The binder covered mainly one helix of its target, a HicB family antitoxin from a type II toxin-antitoxin system of Actinomycetes. This surface mixed glutamates with hydrophobic side chains and an arginine, and extended onto a neighbouring strand and loops.

Target sequence: MAQKHVLTAVLTPDLDGGYVAQVAELPGAISQGETVEEALVNVREAAELYLEDATAEELAALDAHPVTAAVQVSVG

Starting nanobody (VHH) sequence: QLQLVESGGGLVQPGGSLRLSCEASGFTSSNRSGGWYRQAPGKQRELVAYIFTDGDIAYADSVKGRFTISRDNAKNTVYLQMNSLRPEDTAIYYCAKHDIDDDGNIRQYWGKGTPVTVSS

Folding the sequences together gives this model.
């Protein structure tokens, strides 16, 4: 029985249209799609492939989810 | 490295049915996921249906209740049963799946596509 983990996908609009999705907990799990839902399906597959041979310890580490925050910066 | 070969497309009348097949070979992972996308002329490619290794399924809203994805792991084949077809379903249907490339990066691989035309 497969264990379920909830991970954090970060979606960035691509200059050529669509989205690039990356899993914050798994930097190598990257994919893309023309819509948000497509990109989420694709990045889920990428994440599952990334974790195919993960140890129980590596899987447990996924429960430490990232915190996201807005940071104001000044340029120029 | 990964090869995806689609079949089963064709010309069908509205309300009709088709069954698409996607046979996969050469992938390096034991992952049995795969899915279907389509692209109509002049439109962006869109997700139609996807089945994950654990059996979870995602469908586009436009096909829910009419299309059913399934697979046969012994044949490395993913199927798309398309019922109650509409002219709006006319597109080239592509099979796709991720695998690990020679550099260790995860990439998405695509078949050549199978055309489906729904017209009276």
């Amino acid at each position: 029985m497969a264990q379920k983990h909830v991970l954090t996908a970060v979606l960035t609009p691509d200059l050529d249209g669509g989205y690039v999705a990356q899993v914050a907990e798994l930097p190598g799990a990257i994919s893309q799609g023309e819509t948000v839902e497509e990109a989420l399906v694709n990045v889920r597959e990428a994440a599952e492939l990334y974790l195919e041979d993960a140890t129980a310890e590596e899987l447990a580490a996924l429960d430490a989810h990232p915190v996201t925050a807005a940071v104001q910066v000044s340029v120029g | 490295q990964l090869q995806l070969v689609e079949s089963g497309g064709g010309l069908v009348q509205p309300g009709g049915s088709l069954r698409l097949s996607c046979e996969a070979s050469g992938f390096t992972s034991s992952n049995r996921s795969g899915g279907w996308y389509r692209q109509a002329p002049g439109k962006q490619r869109e997700l139609v249906a996807y089945i994950f290794t654990d059996g979870d399924i995602a469908y586009a809203d436009s096909v829910k209740g009419r299309f059913t994805i399934s697979r046969d792991n012994a044949k490395n084949t993913v199927y798309l049963q398309m019922n109650s077809l509409r002219p709006e379903d006319t597109a080239i249907y592509y099979c796709a799946k991720h695998d690990i490339d020679d550099d260790g990066n995860i990439r998405q691989y695509w078949g050549k596509g199978t055309p489906v035309t729904v017209s009276s």

None of these binders was made or assayed; all structures and binding effects are predictions. Residues are numbered sequentially along each chain, without an antibody numbering scheme.

At the start, the binder's CDR1 loop lay by target Glu45 and Glu52, CDR2 by Val41 and Arg44, CDR3 along the stretch from Asn42 to Tyr50, and the framework by Glu38. Each step made one swap in the best design so far, called the reference.

## Step 1: F52D

The predicted consequence of F52D was weakened binding. In CDR2, binder Phe52 had rested against target Val41 and Arg44, whereas the aspartate variant could not be placed on the target with confidence. A small, charged group was probably a poor substitute for a ring covering nonpolar surface, even with an arginine nearby. Phe52 stayed.

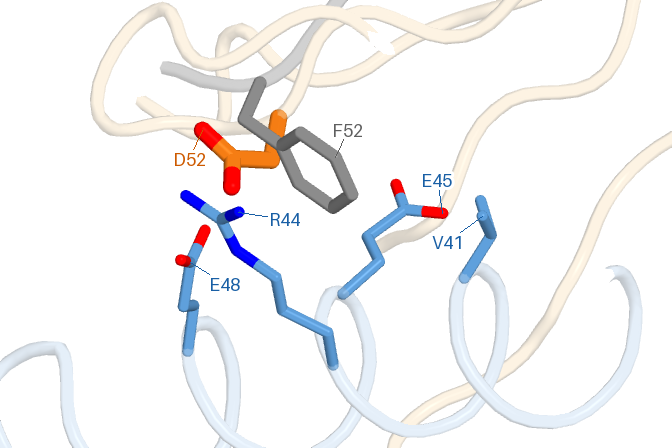
F52D laid onto the reference pose, with the old side chain gray, the new one orange, and target Val41, Arg44, Glu45 and Glu48 blue. In every panel, a dashed line is a polar contact in that particular model; the text follows the consensus of the predictions, so the two can differ.

## Step 2: Y50N

In our computational screen, Y50N was predicted to strengthen binding. The binder's Tyr50, in CDR2, had lain against target Val41 and Glu45 and hydrogen-bonded to the latter. Asparagine kept only the Val41 contact, and binder His98 lost a backbone hydrogen bond to Glu45. These losses did not explain the gain, though the large ring may have fitted awkwardly. Y50N was carried forward.

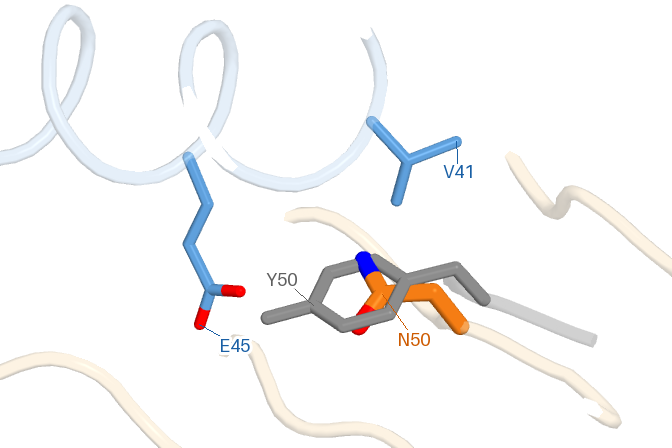
Y50N beside target Val41 and Glu45.

## Step 3: D56W

In the D56W variant, predicted recognition of the target was poorer. Binder Asp56, in CDR2, had sat against target Arg44 and formed a salt bridge with it. Tryptophan, for all its size, only grazed that arginine, suggesting that bulk could not replace a well-placed negative charge. The swap was dropped.

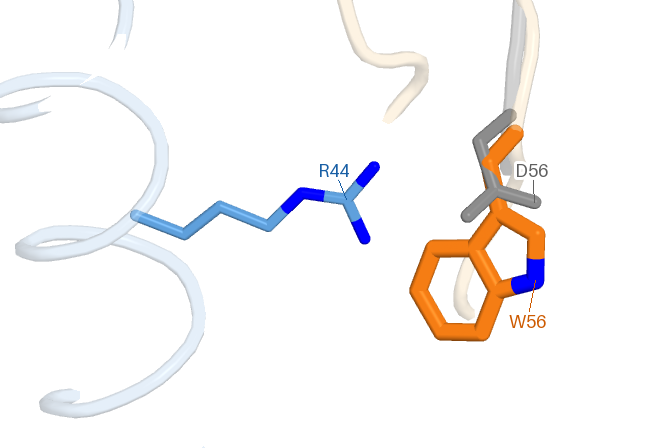
D56W beside target Arg44.

## Step 4: S29Y

Computed binding strength for S29Y was lower than for the reference. Binder Ser29, in CDR1, had only brushed target Leu49 and Glu52. Tyrosine settled against both and reached target Asp53, adding a hydrogen bond there. However, binder Ser30 lost a hydrogen bond to Glu52, and binder Asp54 came close to the like-charged target Glu48. Those costs may have outweighed the new contacts, and Ser29 was retained.

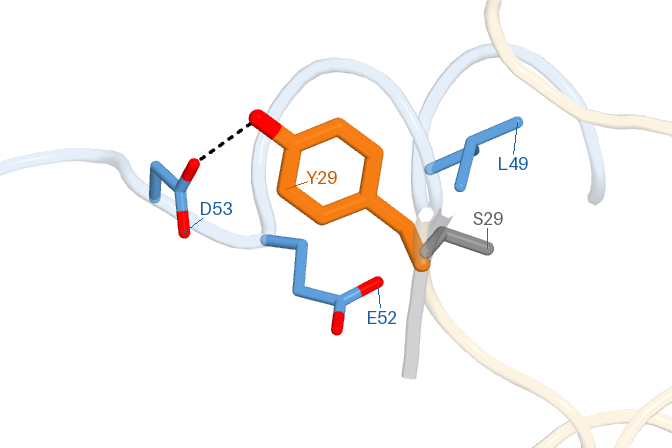
S29Y with target Leu49, Glu52 and Asp53.

## Step 5: H98N

On a quick pass, H98N seemed to hurt predicted binding. Binder His98, in CDR3, had hydrogen-bonded to target Ser31 and Glu45 while nestling among those residues, Asn42 and Ala46. Asparagine bonded to Asn42 and Glu45 but packed only against Glu45.

Elsewhere in the binder, Asn31 gained contact with target Leu49 and Asn50 a hydrogen bond to target Glu45, while Tyr37 lost its bond to target Asn42. The histidine ring probably filled this site better than an amide could, and it was kept.

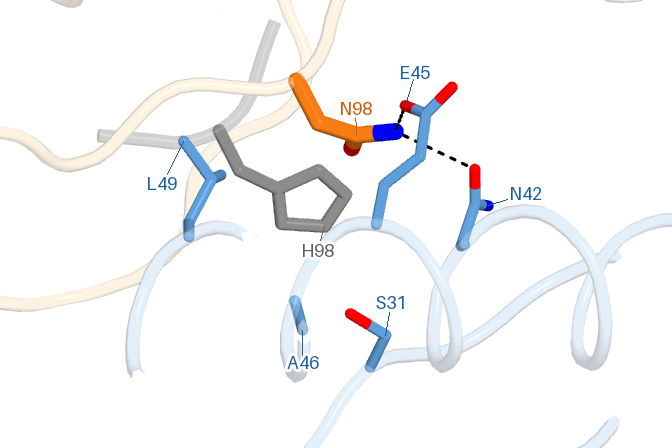
H98N among target Ser31, Asn42, Glu45, Ala46 and Leu49.

## Step 6: F52E

The modelled consequence of F52E was greatly weakened binding. The swap removed the binder ring that covered target Val41 and Arg44, and no reliable placement emerged from which to read new contacts. Since both acids fared badly, extra length evidently could not make a carboxylate suit this site. The reference was unchanged.

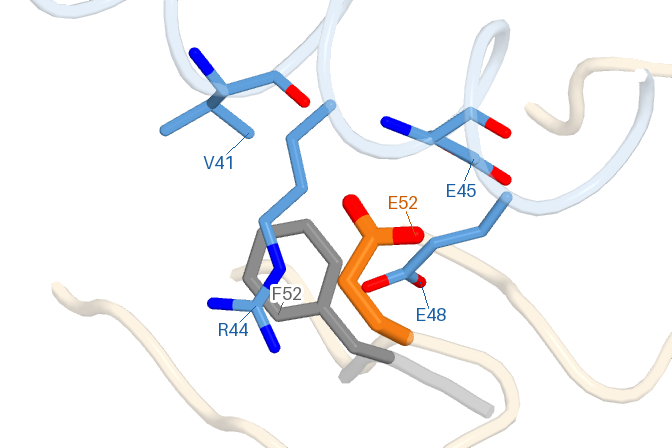
F52E laid onto the reference pose, near target Val41, Arg44, Glu45 and Glu48.

## Step 7: I100R

Our screen predicted that I100R would strengthen binding. Binder Ile100, in CDR3, had leaned on target Leu49. Arginine traded that contact for a hydrogen bond to the backbone of target Tyr50, and binder Gly34 gained a backbone hydrogen bond to target Glu45. A long, positive side chain may have suited this acidic surface through both reach and charge. I100R joined Y50N in the reference.

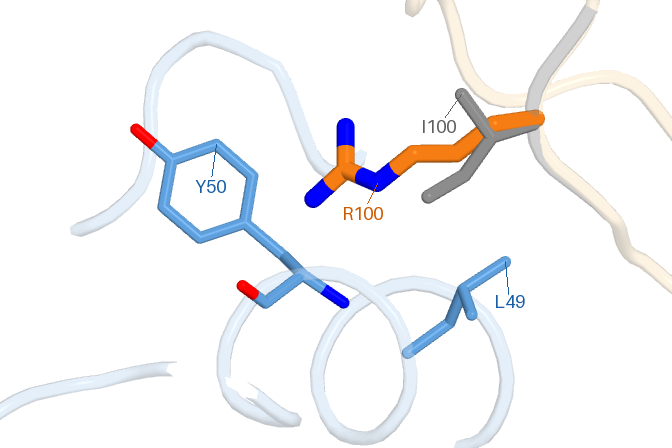
I100R beside target Leu49 and Tyr50.

## Step 8: N31R

In the N31R variant, modelled recognition of the target was better. Binder Asn31, in CDR1, had scarcely reached target Glu48, Leu49 and Glu52. Arginine lay along them and formed a salt bridge with target Glu45, so both its hydrocarbon stem and its charged tip probably contributed.

The contacts around Glu45 also rearranged: binder Asn50 gained a hydrogen bond and Phe52 gained packing, while binder Ser33 lost its packing and Gly34 its backbone bond. Binder His98 no longer pressed against target Ser31. The reference now carried N31R, Y50N and I100R.

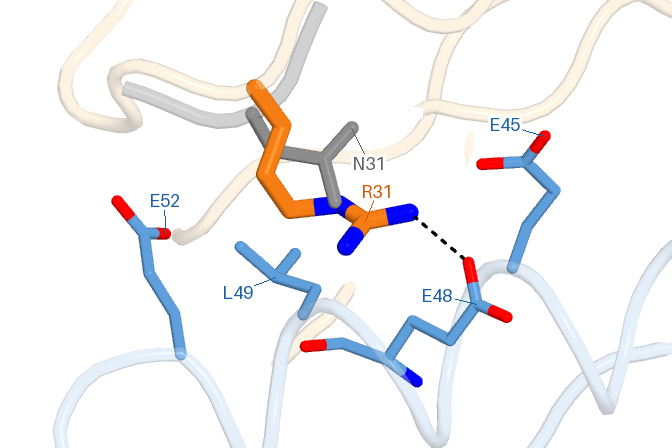
N31R with target Glu45, Glu48, Leu49 and Glu52.

## Step 9: H98R

Predicted binding strength for H98R fell below that of the reference. Like histidine, arginine hydrogen-bonded to target Ser31 and touched Glu45 and Ala46, but it gave up packing against target Asn42. Binder Gln108 also lost its hydrogen bond to Asn42. Framework contacts with target Glu34 and Glu38 shifted, and binder Arg100 regained a bond to the target Tyr50 backbone that had lapsed in the reference.

Both replacements for His98 disturbed contacts around Asn42, which suggested that shape mattered more here than charge. Histidine stayed.

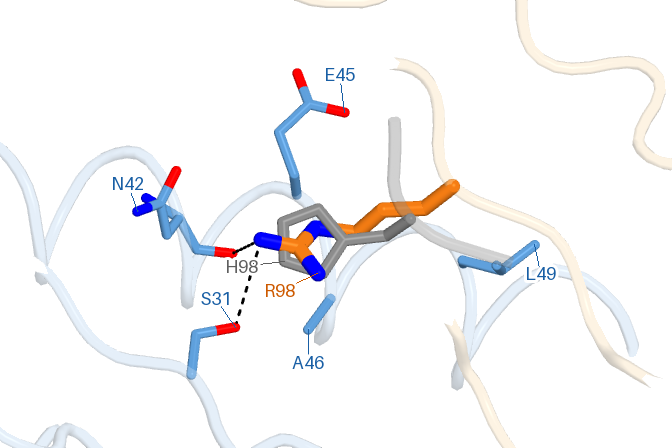
H98R among target Ser31, Asn42, Glu45, Ala46 and Leu49.

## Step 10: D56K

At a glance, D56K seemed to hurt predicted binding badly. Binder Asp56 had paired with target Arg44, and the lysine variant yielded no trustworthy pose. Reversing the charge near target Arg44 and Lys4 probably turned attraction into repulsion, consistent with a heavier penalty than neutral tryptophan had incurred. Asp56 was retained.

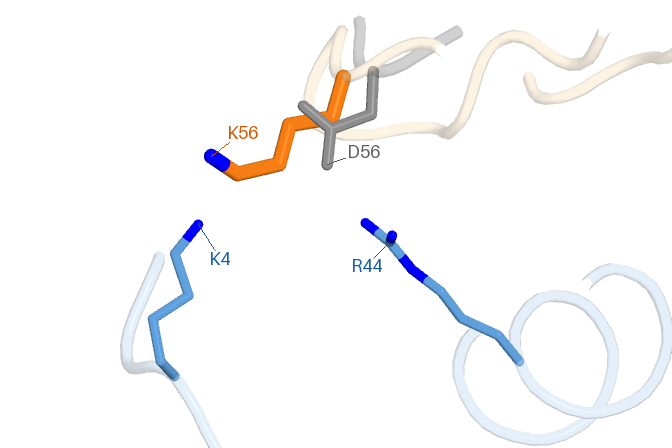
D56K with target Lys4 and Arg44.

## Step 11: N50Y

The predicted consequence of N50Y, which restored the starting residue, was much weaker binding. Binder Asn50 had touched target Val41 and hydrogen-bonded to Glu45, whereas tyrosine rested on both without that bond. Binder Gln44 lost its hydrogen bond to target Glu34, though binder Arg100 gained one to the target Tyr50 backbone. The ring may have been harder to accommodate now that binder Arg31 also engaged Glu45. Asn50 stayed.

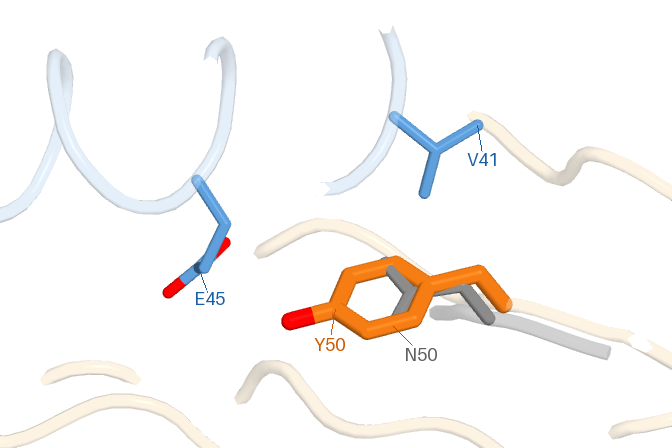
N50Y beside target Val41 and Glu45.

## Step 12: R31K

In our screen, R31K was predicted to weaken binding. Lysine preserved the charge of binder Arg31 but packed only against target Glu52, losing the salt bridge to Glu45 and the contacts with Glu48 and Leu49. Binder Asn50 and Phe52 also lost contacts with Glu45, while binder Ser33 and His98 gained them, and His98 again pressed on target Ser31. Arginine's longer reach and broad tip apparently offered more than charge alone, and it was kept.

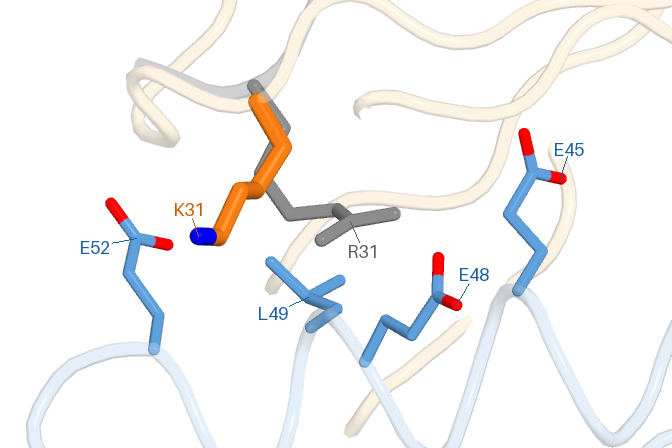
R31K with target Glu45, Glu48, Leu49 and Glu52.

## Step 13: I106L

In the I106L variant, computed recognition of the target was poorer. Binder Ile106, in CDR3, had occupied a hydrophobic patch formed by target Ala46, Leu49 and Tyr50. Leucine met the same residues, and binder Arg100 added a hydrogen bond to the Leu49 backbone. The contacts did not account for the decline, although isoleucine's branching may have fitted more closely. The swap was set aside.

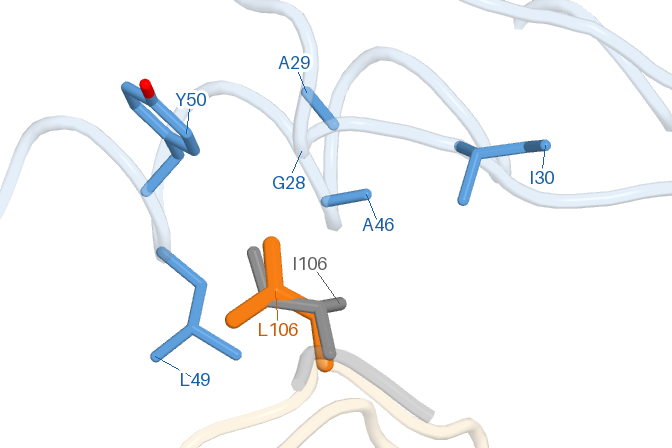
I106L with target Gly28, Ala29, Ile30, Ala46, Leu49 and Tyr50.

## Step 14: S29M

Expected binding strength for S29M was far lower than for the reference. By this stage, binder Ser29 hydrogen-bonded to target Glu52. Methionine merely lay against that glutamate, and binder Ser30 lost its backbone hydrogen bond to it. As with tyrosine, a larger side chain seemed to upset the polar grip of CDR1 on Glu52. Ser29 remained.

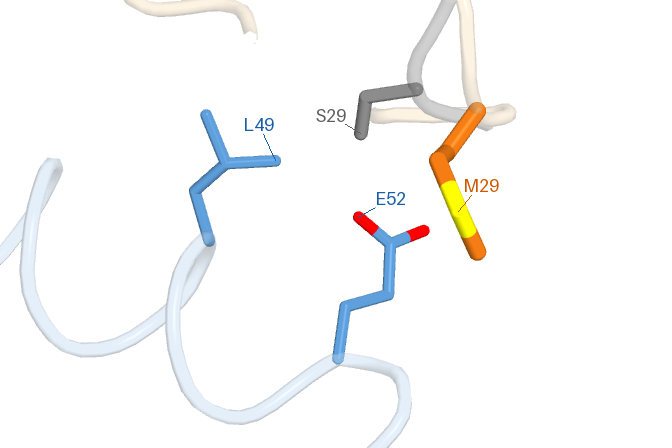
S29M beside target Leu49 and Glu52.

## Step 15: I51L

On a quick pass, I51L seemed about neutral for predicted binding. At this CDR2 position, isoleucine and leucine alike made only glancing contact with target Glu45, so the interface probably had little to gain or lose. The reference kept Ile51.

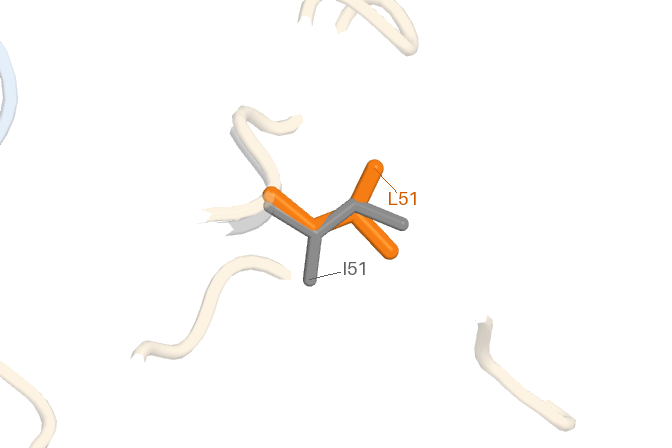
I51L, with no target residue close enough to be drawn.

## Step 16: N50T

The computed consequence of N50T was weakened binding. Threonine kept the contact that binder Asn50 had made with target Val41 but lost its hydrogen bond to Glu45. Binder Ser33 and His98 gained contacts with Glu45, apparently without compensating.

Small size alone was therefore not enough. Nor was the hydrogen bond a full explanation, since asparagine had first outranked tyrosine without it. Its combination of length and polarity probably suited the site, and it stayed.

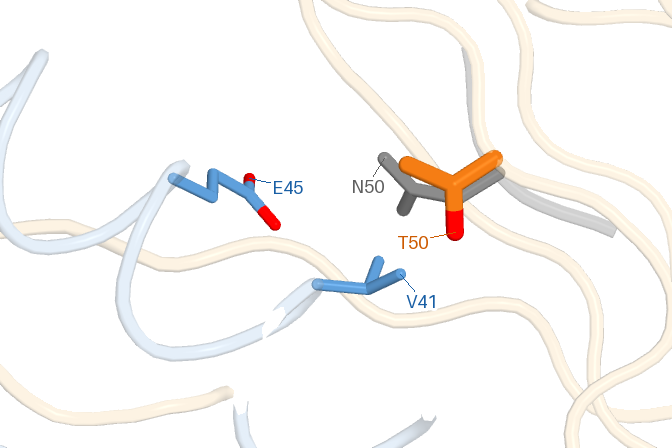
N50T beside target Val41 and Glu45.

## The resulting design

The best design carried N31R, Y50N and I100R. It was predicted to bind far better than the starting nanobody, and its interface was modelled with confidence.

Final sequence: QLQLVESGGGLVQPGGSLRLSCEASGFTSSRRSGGWYRQAPGKQRELVANIFTDGDIAYADSVKGRFTISRDNAKNTVYLQMNSLRPEDTAIYYCAKHDRDDDGNIRQYWGKGTPVTVSS

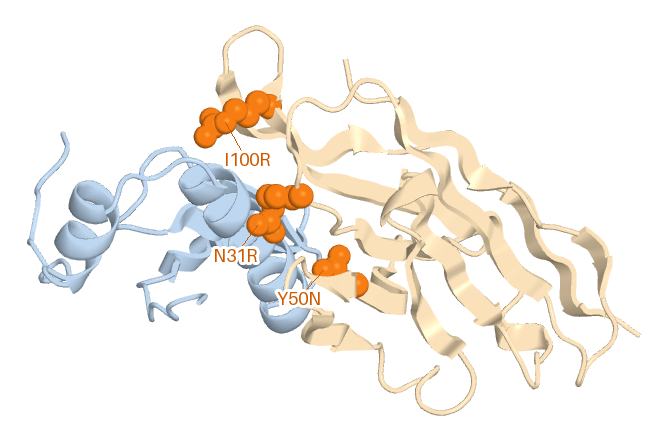
The whole final complex, with the target pale blue, the binder pale orange, and the side chains from N31R, Y50N and I100R as orange spheres.

## What this target wants

In the binder's CDR1, the predictions favored arginine at 31, lying along the helix to reach target Glu45, and a small, polar serine at 29, holding target Glu52 together with binder Ser30. In CDR2, they favored asparagine at 50, a nonpolar ring at 52 over target Val41, and an acid at 56 facing target Arg44.

In CDR3, they favored histidine at 98, isoleucine at 106 on the hydrophobic patch, and arginine at 100, although that arginine's hydrogen bond was absent from the final model and its role remained uncertain. Binder Ser30, Ser33, Tyr37, Gln44, Leu47, Asp54 and Gln108 also supported the interface but were never varied.

The predictions argued against acids at binder position 52, tryptophan or lysine at 56, bulk at 29, tyrosine or threonine at 50, and asparagine or arginine at 98. Even the conservative R31K and I106L lowered predicted binding. Although this surface was acidic overall, the favored side chains were those matching the charge and shape of their own small part of it.